The target was a GST C-terminal domain-containing protein from Cyanophyceae, with the sequence: MRNTHGCEPSNWQIIDSYLYAPAILTIVIQRFIVPSQGGKTDEDKVKNAVAPAKTAVEAIEALAVASPYLLGSQVTLADFFLIPIFIYLLQAPEFEEIVAQTPKLRAWWDKANQLASVKKVCA

The starting design was an 80-residue minibinder: SLYREIRRKVGEPFLRIIEAEGDEELLEELAEVWKALQKGNPDEVFKIVKKNAPDVDDEAVKFFTRFFLPPMIDFLEVLA

Predicted starting complex, target first:
Amino acid sequence: MRNTHGCEPSNWQIIDSYLYAPAILTIVIQRFIVPSQGGKTDEDKVKNAVAPAKTAVEAIEALAVASPYLLGSQVTLADFFLIPIFIYLLQAPEFEEIVAQTPKLRAWWDKANQLASVKKVCA
Amino acid sequence: SLYREIRRKVGEPFLRIIEAEGDEELLEELAEVWKALQKGNPDEVFKIVKKNAPDVDDEAVKFFTRFFLPPMIDFLEVLA
């Protein structure tokens, strides 16, 4: 219960929606989950989520090594957390604008999606 | 709700991919990271990740553990 009442807010509570919220909770939900359940995509919500998603992937791009994996020559947890986001986000038409300025992440994805583990689960 | 459904749909491939790697050290690191994330302790998360990736630049590990990983706790909670 230590992350509970009376604790000072941490930096991640301020930024906890950095990429996941605009990319997954808005764009992916609105483009794929809402229609799969009979609803209609909220185009304004999707439009407004592009800029924050783009900002988030560009922050990741600035720190990415992509040689060939996200943080270096070996896979880390960072790769495995980002892979599922890319799997869903790349299916949305907004993906191309979001990653327009992130060539290292594009190169990273070219290698990461070839991992035997990814192909085995996503084939 | 829609939010619970998306958490399961995104989290399930994540866990299956890590299990398919067959790397017990990665699974142990994930368990330690998840515990530290639940406590809201970014310094502990940094120590765990840095121990398992000592050659990665400290600033990259710091960004990953403080700004990237905490929003992803939803993956881990759905799978627990």

The site was largely helical and hydrophobic. Binder helix 1 ran from target I24, I29 and I33, past Y88, to S117 and V121. Helix 2 lay against target L77, F80 and F81, while helix 4 covered target Y20, I60 and F81. All structures here were computed rather than measured, so every effect on binding should be read as a prediction. Each variant was made from the best design so far, termed the baseline, and compared with it.

## Variant 1: D74I

D74I was far inferior to the starting design by the score. The aspartate, in helix 4, had rested against target Y20, whereas the isoleucine variant could not be placed reliably on the target. A branched hydrocarbon may suit this position poorly, but there were no dependable new contacts to show why.

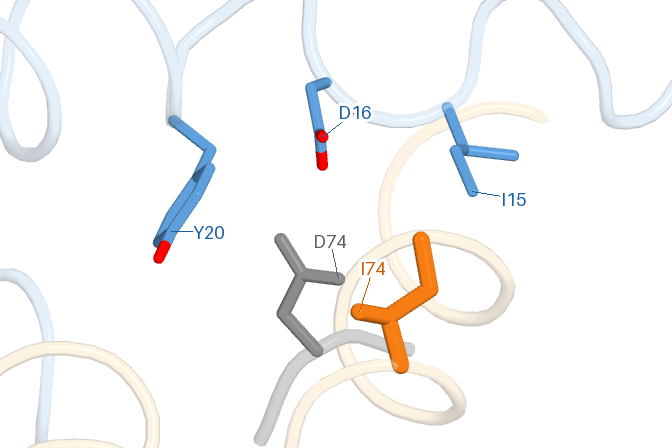
D74I near target I15, D16 and Y20, with the old side chain in gray, the new one in orange and target residues in blue. These views use one predicted model apiece and draw its polar contacts as dashes; only those that persist from model to model count as bonds in the text.

## Variant 2: I6V+D74K

By the score, I6V+D74K was inferior. In helix 1, the shorter valine kept target I29 and I33 but no longer reached I24. The lysine found no stable partner in place of target Y20, and neighbouring binder F75 lost target F81. Either change could have been responsible.

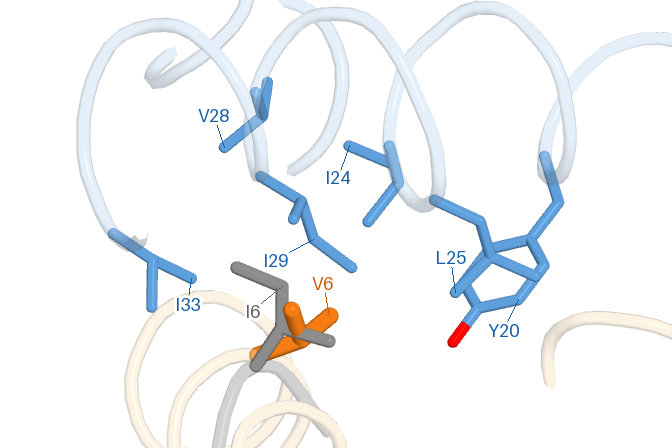
I6V beside target I24, I29 and I33.

## Variant 3: E5D+M72Q

E5D+M72Q scored about level with the baseline and was not retained. Shortening the acid in helix 1 removed its contact with target I33. In helix 4, glutamine preserved the methionine's contacts with target Y20 and F81 but not I85. The lost contacts appeared to matter little in this background.

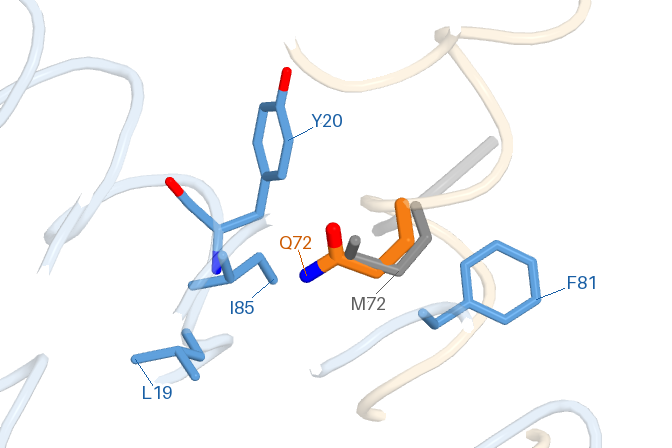
M72Q with target Y20, F81 and I85.

## Variant 4: R16W

R16W proved superior by the score and became the baseline. Arginine at this helix 1 position had touched only target V121, while tryptophan also lay against S117 and K120. Its broad, rigid ring probably covered this helical surface better, including the hydrocarbon portion of the lysine. Nearby, binder E21 gained target L115, although binder A20 lost target S117.

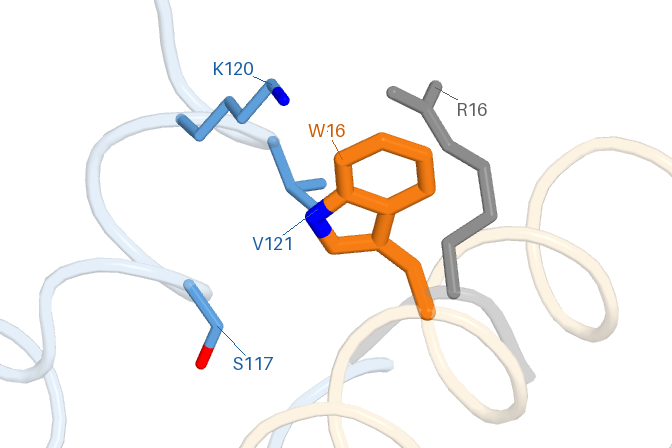
R16W against target S117, K120 and V121.

## Variant 5: F64A+F67Y

The helix 4 pair F64A+F67Y was superior by the score, and both changes were carried forward. Alanine gave up the phenylalanine's packing against target L77 and A78 and only grazed L71, while tyrosine maintained the contact with target Y18. Binder L69 gained target L77, and binder P71 gained target F81. Removing a bulky ring may have let the helix settle differently, but neither change was tested alone.

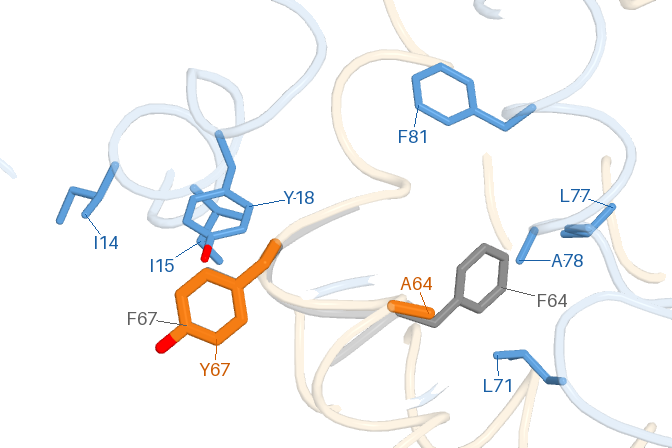
F64A+F67Y among target Y18, L71, L77 and A78.

## Variant 6: V10A

With V10A, the design was far inferior by the score. The valine, in helix 1, had packed against target I24 and P84, and the alanine variant yielded no trustworthy bound arrangement. A lone methyl group was presumably too small to fill the nonpolar space between those residues.

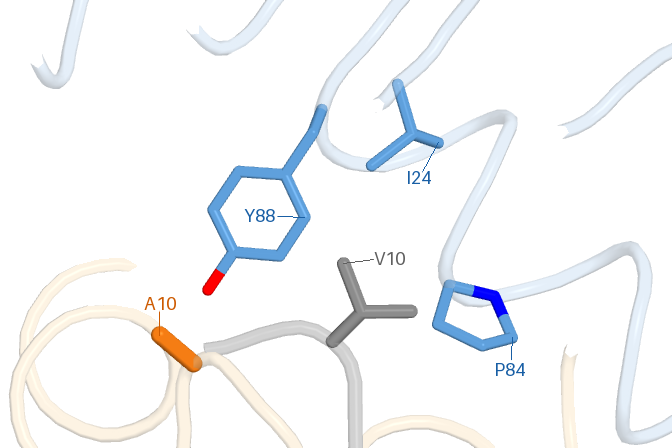
V10A, superimposed on the baseline pose, with target I24, P84 and Y88.

## Variant 7: Y3F+Y67R

The score placed Y3F+Y67R far below the baseline. Binder Y3 in helix 1 had contacted target L25 and I29, and binder Y67 in helix 4 had contacted target Y18. The variant's placement was too uncertain to define new contacts. Exchanging a ring for a charged chain was chemically more drastic than removing a hydroxyl, but the effects could not be separated.

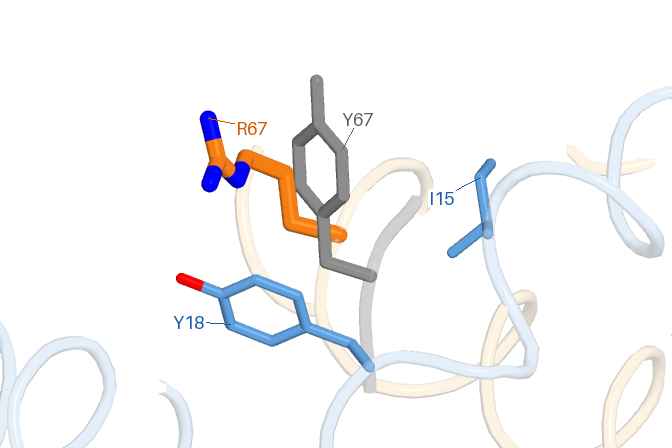
Y67R, overlaid on the baseline pose, near target I15 and Y18.

## Variant 8: P13I+L30F

P13I+L30F was superior by the score and joined R16W+F64A+F67Y in the baseline. Proline in helix 1 had reached only target V121, whereas isoleucine also engaged P84, I87 and Y88. In helix 2, phenylalanine merely brushed target L77, against which the leucine had packed. Binder E5 also gained a hydrogen bond to target Q37. Wider hydrophobic coverage and the removal of a proline from a helix made P13I the likelier contributor, though it was not isolated.

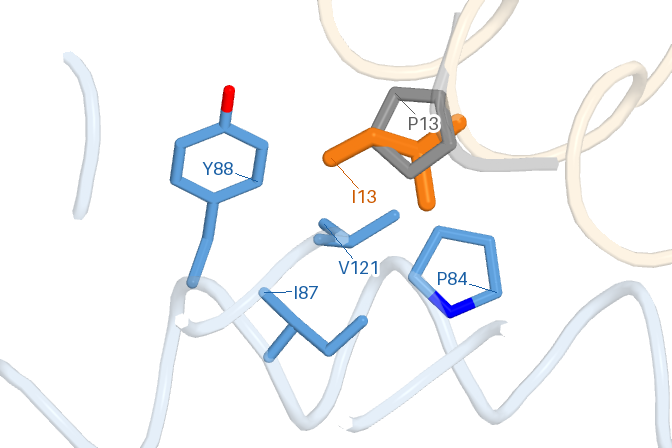
P13I with target P84, I87, Y88 and V121.

## Variant 9: L26F+L37F

In helix 2, L26F+L37F gave a design far inferior by the score. F26 kept target L77 and F80 and added T76, and F37 turned a marginal contact with target W12 into fuller packing. Helix 1, however, lost the hydrogen bond to target Q37 and contacts with target I87 and Y88. The larger rings may have gained local contact at the expense of the overall fit.

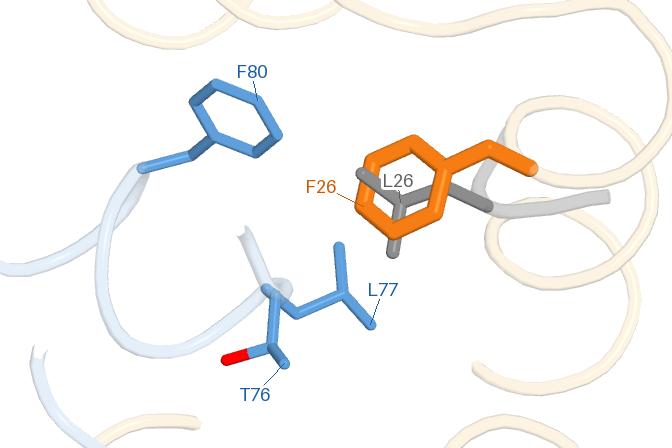
L26F beside target T76, L77 and F80.

## Variant 10: I17L

I17L was markedly inferior by the score. Leucine retained this helix 1 position's contacts with target F80, I83 and V118 and added P84, S117 and V121. Meanwhile, binder W16 lost a hydrogen bond to the backbone of target S117, and binder I13 lost target I87. Since leucine and isoleucine are isomers, the position of the branch probably determined how well their neighbours fitted.

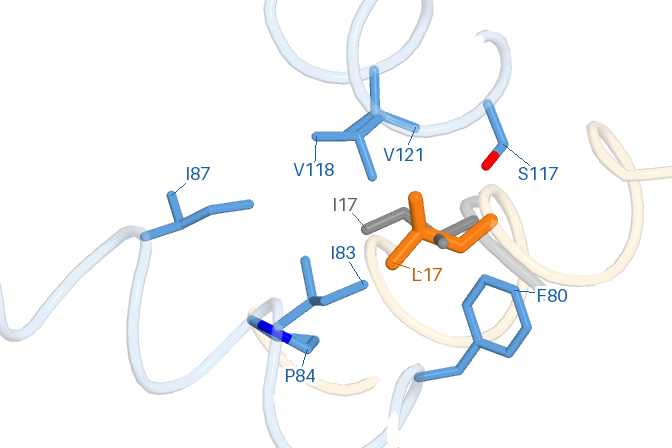
I17L among target F80, I83, S117, V118 and V121.

## Variant 11: A64L+Y67I

Judged by the score, A64L+Y67I in helix 4 was inferior. Leucine packed against target L71, where alanine had only skimmed target A78, and isoleucine kept target Y18 while adding I60. Binder F63 lost target Y18, and the W16 hydrogen bond again disappeared. These indirect losses may have outweighed the new packing.

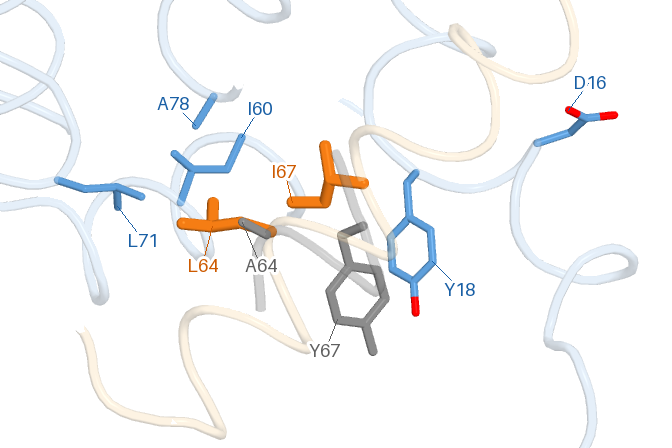
A64L+Y67I with target Y18, I60, L71 and A78.

## Variant 12: F14V+I17L

F14V+I17L, both in helix 1, was far inferior by the score. Valine kept target F81 but lost F80, which the phenylalanine had also covered, and leucine again spread towards target P84, S117 and V121. Because I17L had been very costly alone, the separate effect of F14V remained unknown.

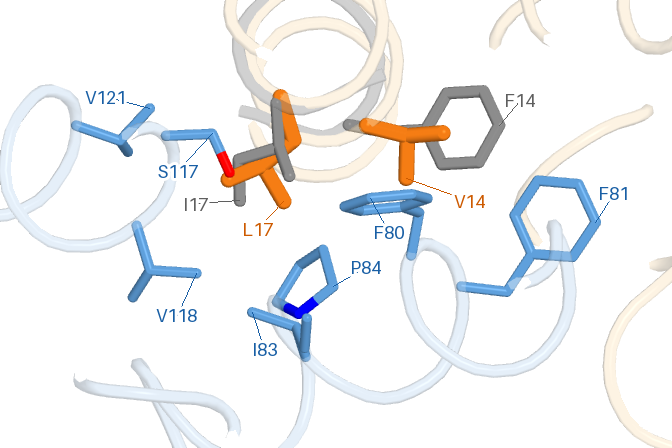
F14V+I17L near target F80, F81, I83 and V118.

## Variant 13: I18T+N41G

The score marked I18T+N41G as greatly inferior. Position 18 in helix 1 still contacted target F80, and loop position 41 still grazed target W12, so the local contacts did not explain the result. Threonine's hydroxyl may have suited the aromatic surface poorly, or glycine may have loosened the loop. Farther away, helix 1 lost contacts with target V28, Q37 and Y88.

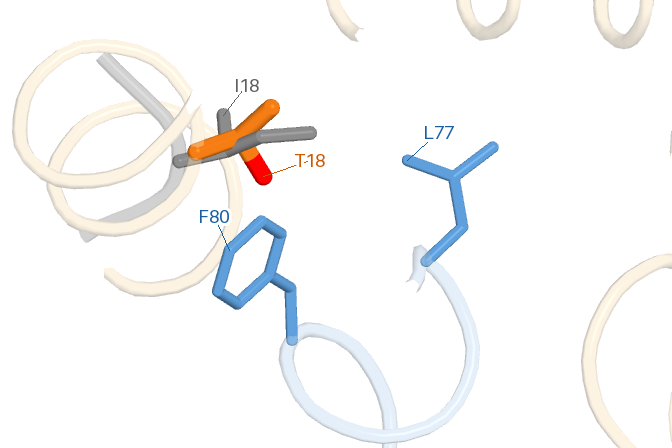
I18T beside target L77 and F80.

## Variant 14: F68E+P70N

F68E+P70N in helix 4 was inferior by a wide margin in the score. The phenylalanine had packed among target I60, L70, A78 and F81, which glutamate touched only lightly. Asparagine lost the proline's contact with target W12. Placing a charge in a hydrophobic pocket was the most plausible cause, although P70N could have contributed.

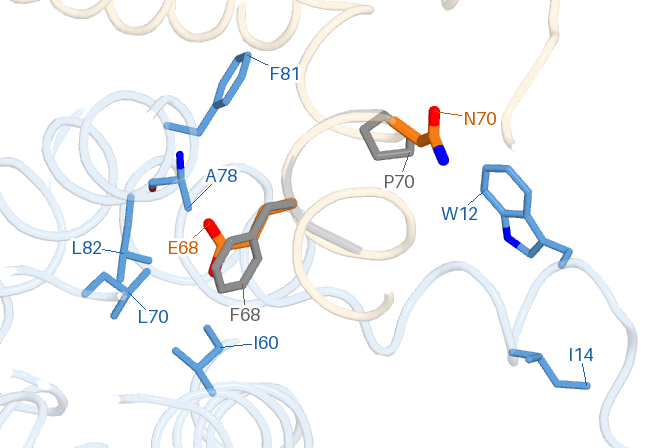
F68E+P70N with target W12, I60, L70, A78 and F81.

## Variant 15: A53G+L69G

By the score, A53G+L69G was far inferior. Loop position 53 lost a faint contact with target T76, while position 69 in helix 4 exchanged packing against target L77 for a glancing contact with W12. Glycine removes the side chain and tends to destabilize helices, so both the interface and the fold may have suffered.

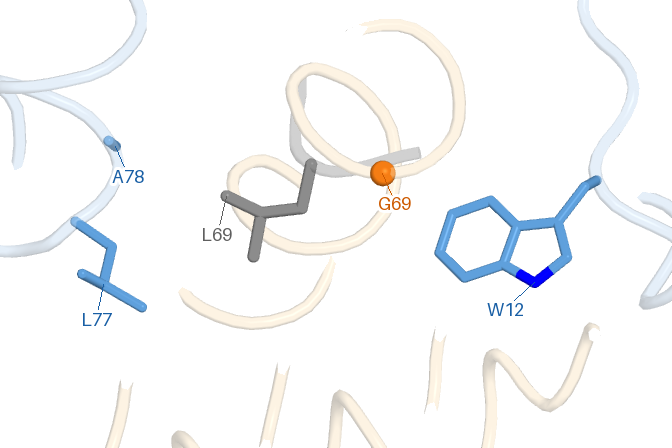
L69G near target W12, L77 and A78.

## Variant 16: K9R+E29M

K9R+E29M left the design far inferior by the score. Arginine in helix 1 scarcely reached target Y88, against which lysine had packed, while methionine in helix 2 kept the glutamate's contact with target L77. The hydrogen bond to target Q37 and contacts with target I87 and L71 were also lost. Conserving the charge at position 9 did not preserve its packing, but the cost could not be assigned to either change.

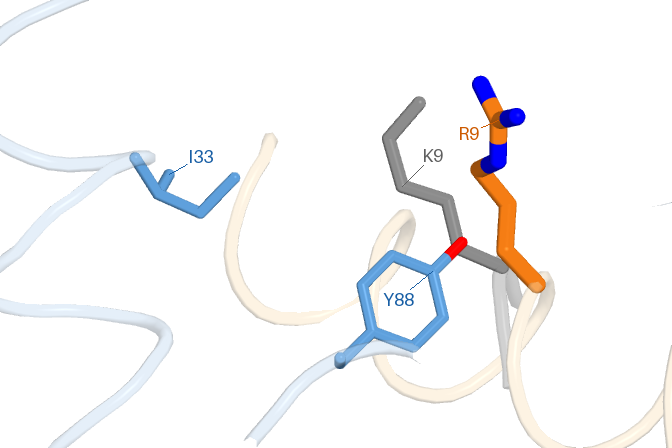
K9R with target I33 and Y88.

## Variant 17: W16R

The reversion W16R was inferior by the score. Arginine retained only target V121, giving up the packing against target S117 and K120 and the hydrogen bond to the S117 backbone. Binder E21 also lost target L115. This mirrored variant 4 and supported a preference for tryptophan at this point in helix 1.

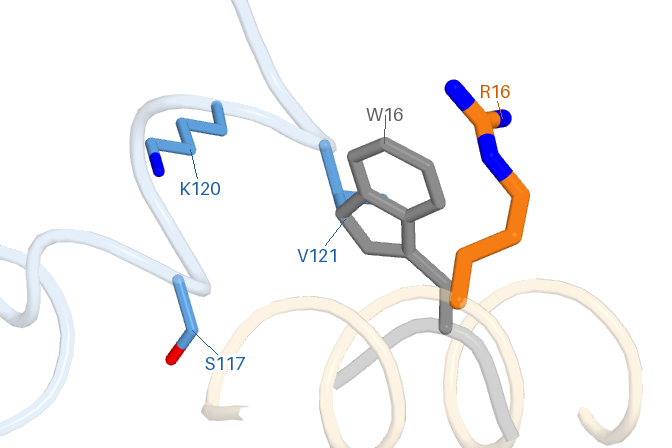
W16R against target S117, K120 and V121.

## Variant 18: F14V+I18T

The combination F14V+I18T was far inferior by the score. Valine again kept target F81 but lost F80, and threonine stayed against F80 with less nonpolar surface than isoleucine. Binder I6 also lost target V28 and I33. Thinner hydrophobic cover over target F80 probably unsettled helix 1, here without any involvement of I17L or N41G.

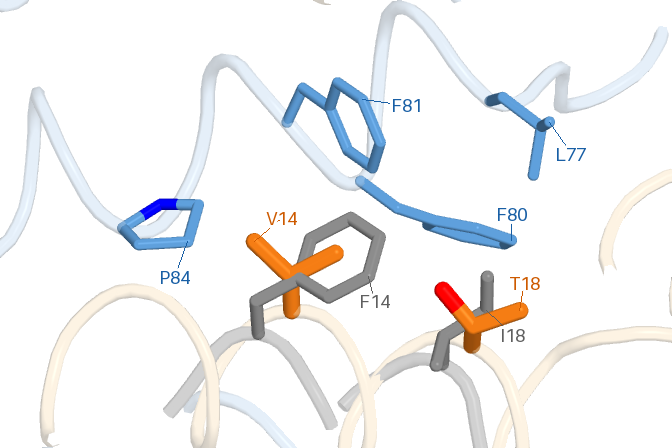
F14V+I18T beside target L77, F80, F81 and P84.

## Variant 19: W16R+Y67F

W16R+Y67F came out inferior by the score. Arginine once more kept only target V121. In helix 4, phenylalanine left target Y18 and made only slight contact with F81 and L82. As W16R alone had a similar outcome, the value of the tyrosine hydroxyl was not established.

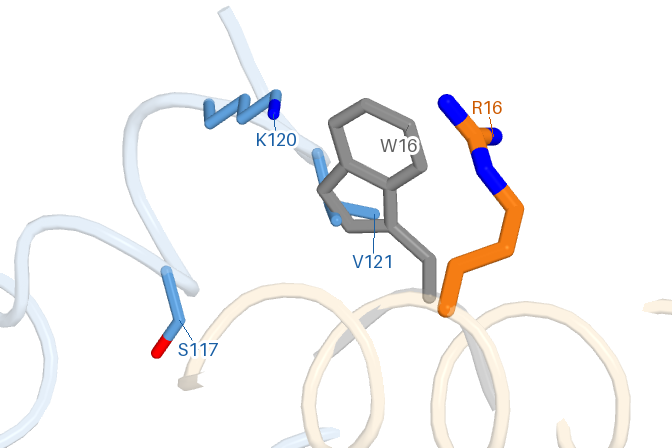
W16R near target S117, K120 and V121.

## The final design and the target's preferences

The best design was variant 8, which carried P13I+R16W+L30F+F64A+F67Y. It was far superior to the starting design by the score, and its interface was predicted with confidence.

Its sequence was: SLYREIRRKVGEIFLWIIEAEGDEELLEEFAEVWKALQKGNPDEVFKIVKKNAPDVDDEAVKFATRYFLPPMIDFLEVLA

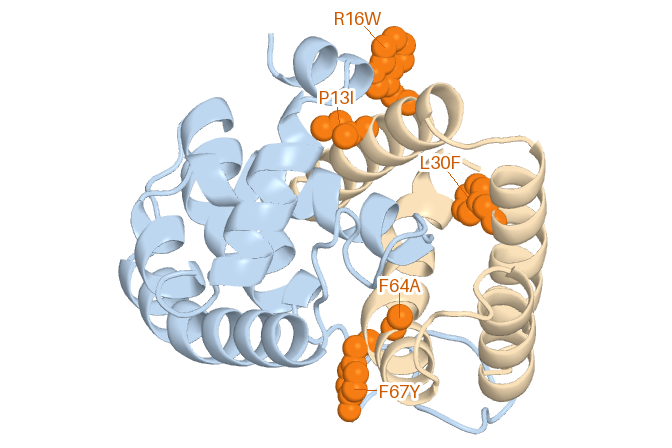
The final complex, with the target in pale blue, the binder in pale orange and the side chains that differ from the start as orange spheres.

The predictions favored a continuous hydrophobic face on binder helix 1. I6 and V10 lay against target I24 and Y88, I13 against target P84 and I87, and F14, I17 and I18 around target F80. Single changes gave the firmest evidence, favoring valine over alanine at position 10, tryptophan over arginine at 16 and isoleucine over leucine at 17. Hydrogen bonds flanked this face, from binder E5 to target Q37 and from binder W16 and E21 to target S117.

On helix 4, the favored design placed aromatic F68 in the pocket around target I60 and F81, aliphatic L69 against target L77, and Y67 against target Y18, with a small residue at 64. On helix 2, it retained L26 against target L77 and F80. These preferences came from paired changes and were less certain. At binder position 74, aspartate was favored over isoleucine in a direct comparison, and it formed a hydrogen bond to target Y20 in the final model.

The predictions argued against shrinking or adding polarity to the side chains around target F80, introducing charge at binder position 68, placing glycine at the interface, and enlarging binder positions 26 and 37 together. Added contact alone was a poor guide, and the predictions favored side chains whose shape appeared to leave the rest of the interface well seated.